The binder covered a largely helical surface of a ribbon-helix-helix domain-containing protein from Pseudomonadota, where aliphatic and aromatic side chains lay among charged ones, next to a short polar loop. All structures and binding outcomes described here were computed, not measured.

Target sequence: MCELYVKADPILYESRSRSLRIRGVVTTLRLENQFWDILREIAEVDGMTTNQLITKLYDEVMEYRGEVVNFASFLRVSCTRFLAQRRDNVVDLALVPRSA

Starting nanobody (VHH): EVQLVESGGGLVQPGGSLTLSCAASGFTLRFASAAWYRQAPGKKRELVAGIRYNGSEYYMDSVKGRFTISRDNAKNSVYLQMNSLRAEDTAVYYCATLKISLLALLPSGRPTILWGQGTLVTVSS

Backbone model:
């Protein structure tokens, strides 16, 4: 591992568990602290709490796939997609249609 | 209520200056990409200036050096400082942003484009 990775703040790699009630079922999620930070940021865009965001994502995955498998992995991928969309400038408005 | 509201338009003489404001409500513009477009009478809406999430700016050639886009996260607003105004700058100016919502993160999802209602800028002697 490169020197930069080893010197990173270790609290970001620590995992935290959070229990959520989704439609009457308590679900426990274990994610690294960095992903909890990113989920909070995503939630802030829409004025939600992190729990509200996670609950809504769970409902959307259930509706889309009919089941939820490996939800922690889905949340990690969602975080990376958020960062990529923001960083890759998918919001380059020069590509937006000019209809009035 | 999720919306963008432009303000600051008006009548100004050639060579004058105006500052347009675009305030977001119901969501945050923090580190969001935003742009100003304009539409002159009888013409298609065109890009004027944009600011990326990382703060880098881009401008159409005809406004470079005269216009400056900026973002103030504390006021949840984007601005367009317009200097050395010309008659051809006369248009309705629109603020736009690409909102990355949670639905955009699903496999087939896409960000949502939000537009303001526009603010009229008239440059006339």
């Amino acid at each position: 591992m490169c020197e930069l990775y080893v010197k990173a703040d270790p609290i970001l790699y620590e995992s935290r568990s959070r229990s959520l009630r989704i439609r009457g079922v308590v679900t426990t999620l274990r994610l690294e602290n960095q992903f909890w930070d990113i989920l909070r940021e995503i939630a802030e865009v829409d004025g939600m709490t992190t729990n509200q965001l996670i609950t809504k994502l769970y409902d959307e995955v259930m509706e889309y796939r009919g089941e939820v498998v490996n939800f922690a992995s889905f949340l990690r991928v969602s975080c990376t997609r958020f960062l990529a969309q923001r960083r890759d400038n998918v919001v380059d408005l020069a590509l937006v249609p000019r209809s009035a | 209520e999720v919306q963008l509201v432009e303000s600051g338009g008006g009548l100004v003489q050639p060579g004058g200056s105006l500052t347009l404001s675009c305030a977001a409500s119901g969501f945050t513009l923090r580190f969001a990409s935003a742009a100003w477009y304009r539409q002159a009478p009888g013409k298609k809406r065109e890009l004027v200036a944009g600011i990326r999430y990382n703060g880098s700016e881009y401008y159409m050639d005809s406004v470079k050096g005269r216009f400056t886009i900026s973002r103030d996260n504390a006021k949840n607003s984007v601005y367009l400082q317009m200097n050395s105004l010309r008659a051809e700058d006369t248009a309705v100016y629109y603020c736009a942003t690409l909102k990355i919502s949670l639905l955009a993160l699903l496999p087939s999802g896409r960000p949502t484009i939000l537009w303001g209602q526009g603010t009229l800028v008239t440059v006339s002697s």

Numbering ran sequentially along each chain, without an antibody scheme. The nanobody's CDR3 supplied most of the starting contacts, notably around target R81, F82 and Q85. Each design was made from the incumbent, the best design so far, and compared with it.

## Design 1: L105->N

L105 in CDR3 lay against target I42, R81 and F82, its backbone hydrogen-bonded to R81. With asparagine there, the modelled interface deteriorated. No reliable pose emerged, but a polar amide probably suited this greasy patch poorly.

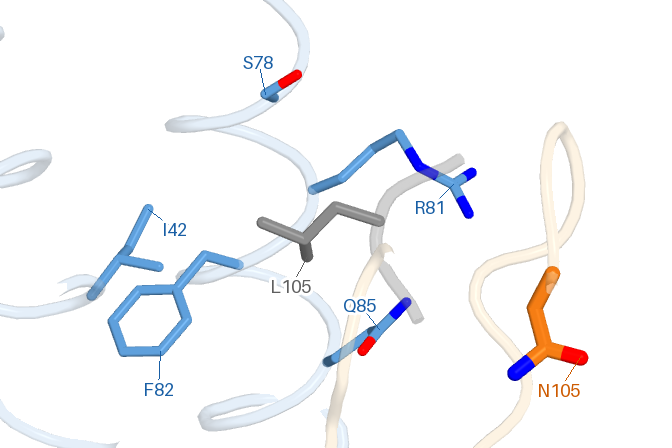
L105->N laid onto the incumbent's pose, with the old side chain gray, the new one orange and target I42, S78, R81, F82 and Q85 blue. The close-ups each come from a single predicted structure, whose polar contacts are dashed; the text goes by what most predictions agree on, which may be fewer bonds.

## Design 2: Y53->K + A104->G

Y53 in CDR2 rested on target R86, and the backbone of A104 in CDR3 hydrogen-bonded to target Q85. The modelled interface deteriorated, and the binder could not be placed confidently. Charge repulsion from lysine or added flexibility from glycine may have been responsible.

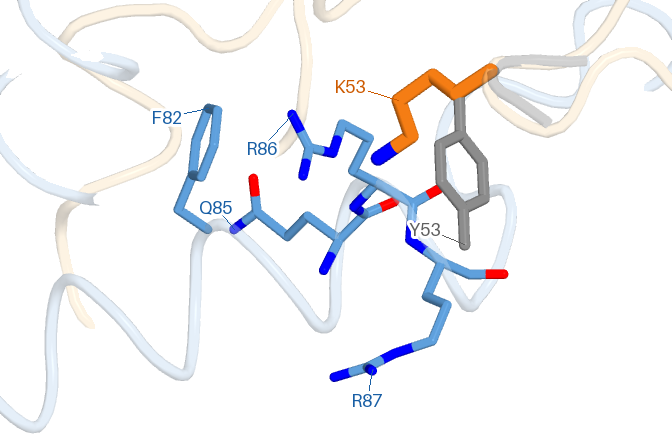
Y53->K laid onto the incumbent's pose, near target F82, Q85, R86 and R87.

## Design 3: F31->Y

F31 in CDR1 only grazed target R86. Tyrosine improved the modelled interface and was carried forward. Y31 packed against target E41 and F82 and hydrogen-bonded to E44, suggesting that the hydroxyl anchored the ring. Elsewhere, binder Y58 engaged target N89 and binder L98 met target V90, while framework Y37 lost its packing against target L93.

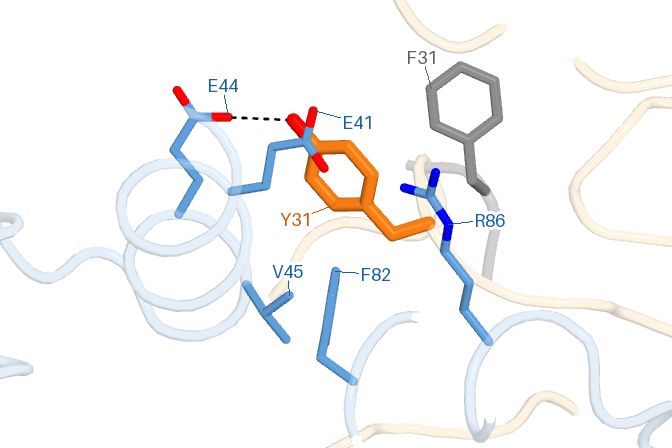
F31->Y with target E41, E44, V45, F82 and R86.

## Design 4: L105->Q

Glutamine replaced the CDR3 leucine that sat against target I42, R81 and F82. The modelled interface deteriorated. Q105 merely brushed R81, and binder A104 and G109 lost backbone hydrogen bonds to the target. As with asparagine, an amide seemed unable to replace hydrophobic packing.

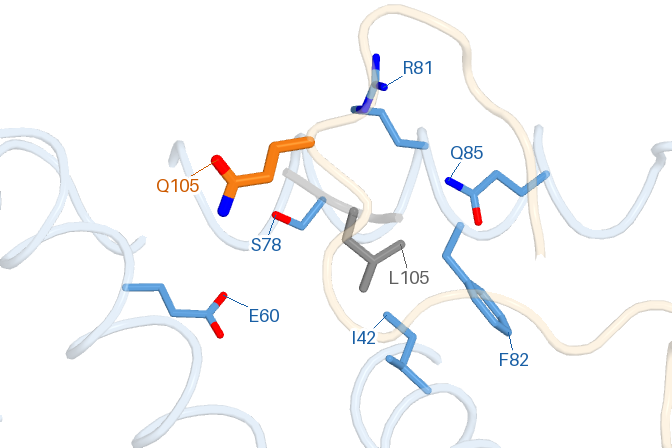
L105->Q with target I42, R81, F82 and Q85.

## Design 5: L98->E

L98 in CDR3 contacted target D88, V90 and L93. Glutamate made the modelled interface deteriorate sharply, leaving no dependable pose. A carboxylate was probably costly to bury between nonpolar side chains and beside an aspartate.

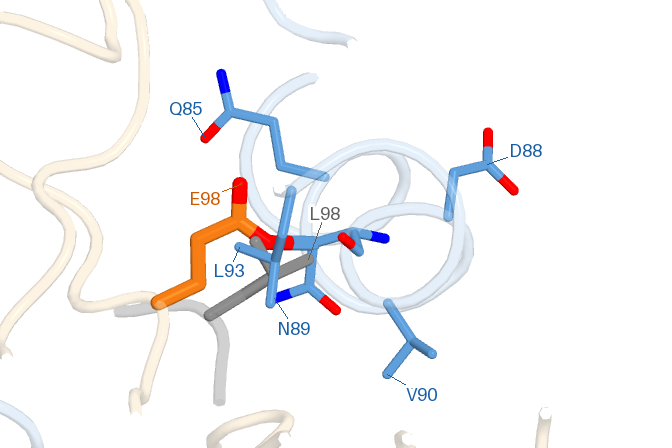
L98->E with target D88, V90 and L93.

## Design 6: S33->P + A104->L

S33 in CDR1 touched target N89 and V90 and hydrogen-bonded to the V90 backbone, while the backbone of A104 in CDR3 bonded to target R81 and Q85. The modelled interface deteriorated greatly, and the pose became uncertain. Proline lacks serine's hydrogen-bond donors and leucine may have crowded CDR3, but their effects could not be separated.

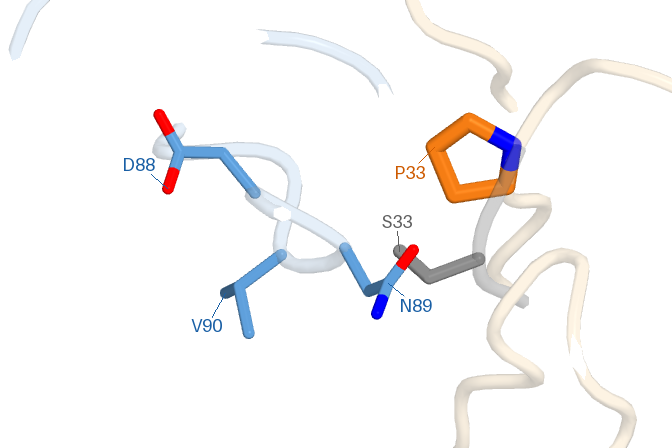
S33->P with target D88, N89 and V90.

## Design 7: Y53->R

Y53 in CDR2 lay along target R86 and R87, hydrogen-bonding to the latter. A large deterioration of the modelled interface followed, with no credible pose. Repulsion from the two target arginines was a likely cause, consistent with the earlier lysine design.

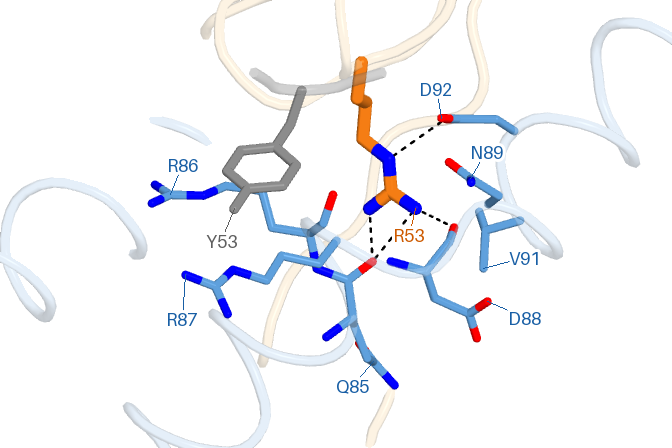
Y53->R with target Q85, R86, R87 and D88.

## Design 8: A35->G + R52->L

A35 in CDR1 skimmed target V90 and V91, and R52 in CDR2 skimmed target N89. The modelled interface deteriorated severely, and no trustworthy placement was found. Such light contacts did not explain the loss.

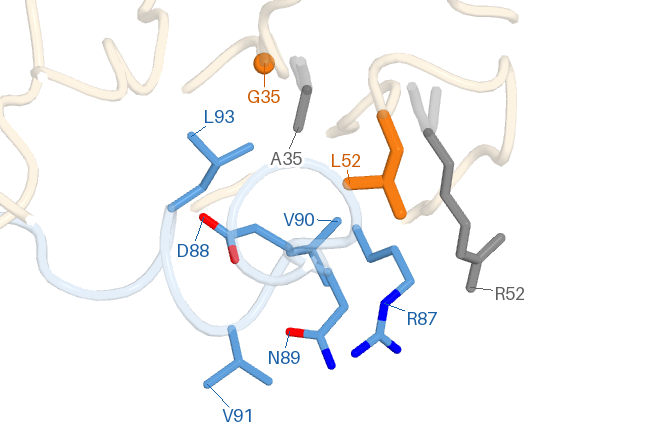
A35->G + R52->L with target N89, V90 and V91.

## Design 9: L103->K

L103 in CDR3 hardly reached target E60. The modelled interface improved with lysine, and this design became the incumbent. K103 packed against E60 and formed a salt bridge with it, while binder P107 gained contact with target Y64. The long, positive side chain apparently exploited a charge that leucine could not.

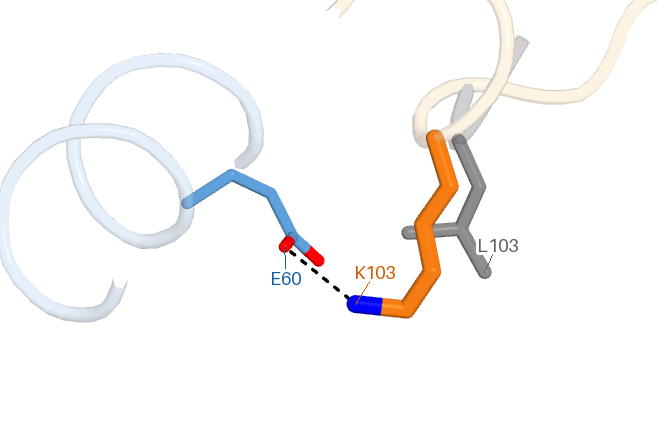
L103->K with target E60.

## Design 10: A34->I + R52->L

A34 in CDR1 and R52 in CDR2 made marginal contact with target V90 and N89, respectively. Together, the changes caused the modelled interface to deteriorate. The new side chains remained marginal, but binder S33 lost its hydrogen bonds to the target backbone, and binder Y31 traded packing against target F82 for E44. CDR1 may have shifted, though neither change was tested alone.

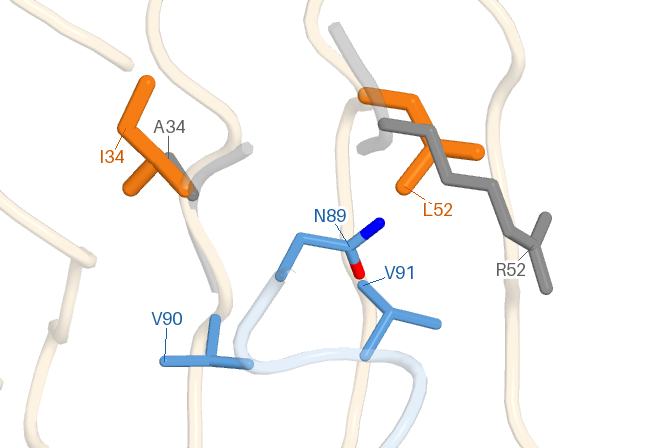
A34->I + R52->L with target N89, V90 and V91.

## Design 11: I100->K

I100 in CDR3 nestled against target F82, Q85 and R86. With lysine, the modelled interface deteriorated steeply and no reliable pose remained. The change probably sacrificed nonpolar packing while bringing a positive charge near R86.

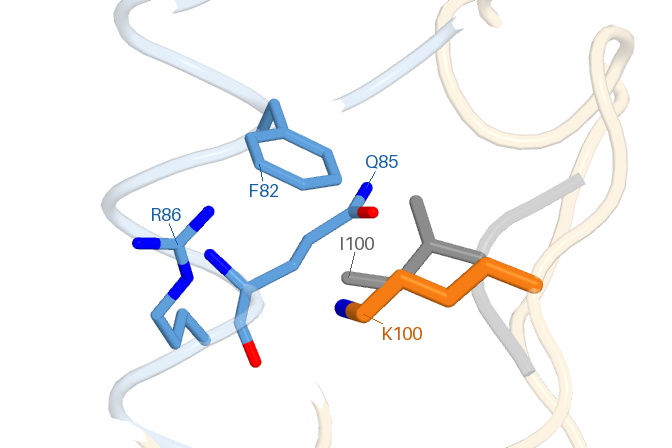
I100->K with target F82, Q85 and R86.

## Design 12: G109->Y

G109 in CDR3 formed a backbone hydrogen bond to target R81. The modelled interface deteriorated greatly. Y109 found no stable partner and, despite some gains elsewhere, binder Y31, A104 and L105 lost hydrogen bonds to the target. The loop may have needed glycine's small size or backbone freedom.

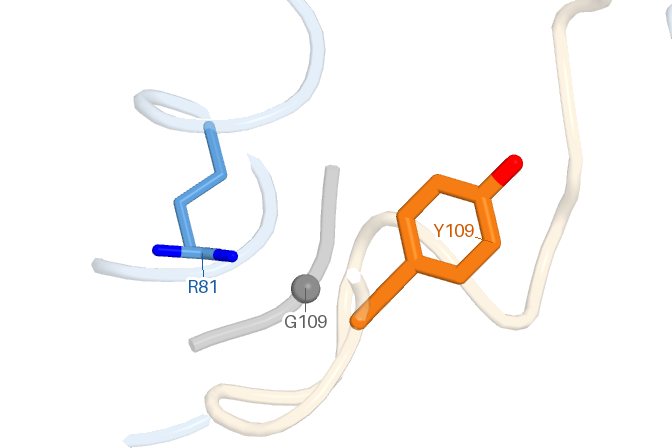
G109->Y with target R81.

## Design 13: S108->G + I113->V

Within CDR3, S108 grazed target R81, and I113 packed against target V90, L93 and A94. The modelled interface improved, and both changes were kept. The new residues retained those contacts, and binder P111 gained packing against target L93. Smaller side chains may have let the loop settle, but neither change could be credited alone.

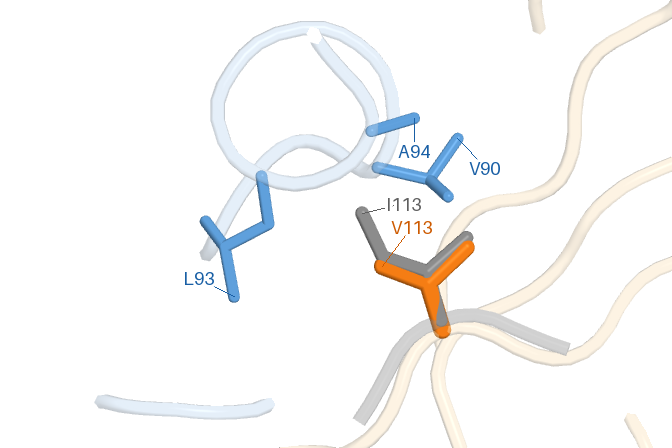
I113->V with target V90, L93 and A94.

## Design 14: R110->E

R110 in CDR3 lightly touched target Q85. Reversing its charge left the modelled interface essentially unchanged, and the incumbent stood. E110 was equally peripheral, suggesting that charge mattered little here.

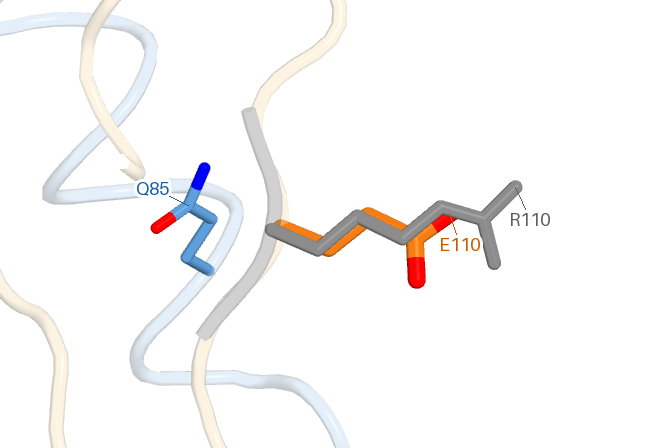
R110->E with target Q85.

## Design 15: L106->G

L106 in CDR3 leaned on target E60 and F74. Without its side chain, the modelled interface deteriorated. G106 made a backbone hydrogen bond to target R81, which apparently did not repay the lost packing.

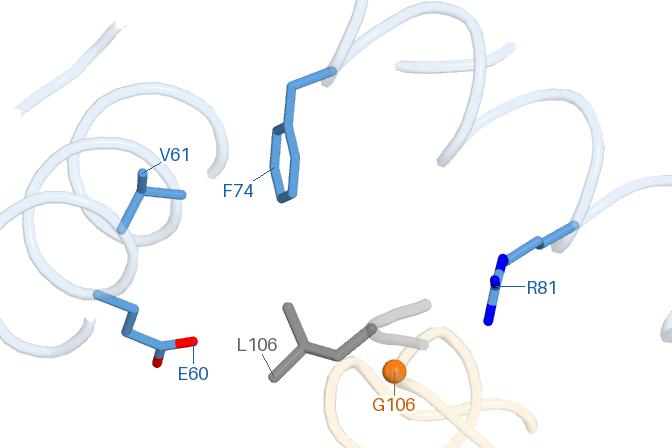
L106->G with target E60, V61, F74 and R81.

## Design 16: T112->I

T112 in CDR3 had no persistent contact with the target. The modelled interface stayed about the same, so the change was not kept. I112 also lacked a partner, presumably leaving its added hydrophobicity unused.

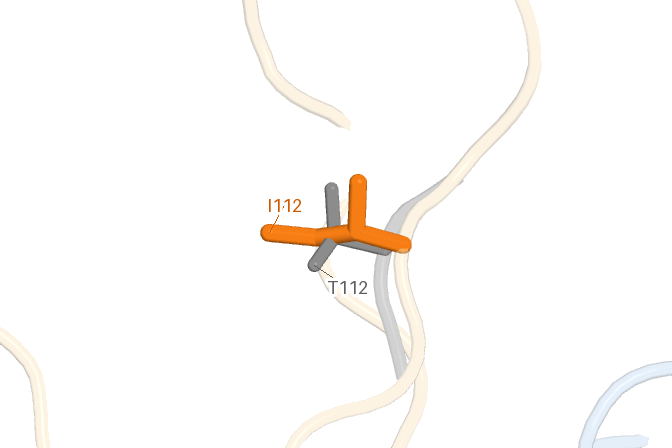
T112->I, with no target residue near enough to draw.

## The final design

The best design was design 13, carrying F31->Y + L103->K + S108->G + I113->V. Its modelled interface was greatly improved over the start and was predicted with moderate confidence.

Final sequence: EVQLVESGGGLVQPGGSLTLSCAASGFTLRYASAAWYRQAPGKKRELVAGIRYNGSEYYMDSVKGRFTISRDNAKNSVYLQMNSLRAEDTAVYYCATLKISLKALLPGGRPTVLWGQGTLVTVSS

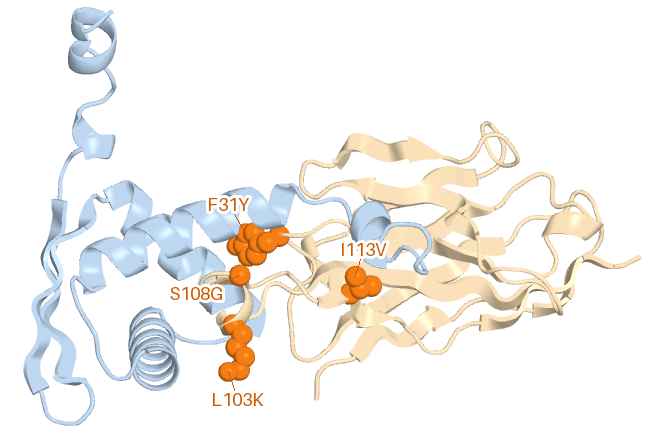
The final complex, with the target pale blue, the binder pale orange and side chains that differ from the start as orange spheres.

The predictions favored hydrophobic CDR3 side chains at the heart of the interface: binder L98 against target V90 and L93, binder I100 and L105 around target F82, and binder L106 against target F74. They also favored matched polar partners, with binder Y31 hydrogen-bonding to target E44 and binder K103 pairing with target E60. Tyrosine at binder position 53 suited target R86 and R87, and the smaller G108 and V113 in CDR3 were favored as a pair.

The predictions disfavored amides at binder position 105, buried charge at 98 or 100, positive charge at 53, loss of the side chain at 106 and bulk in place of G109. Paired changes also argued, less directly, for retaining binder S33, R52 and A104.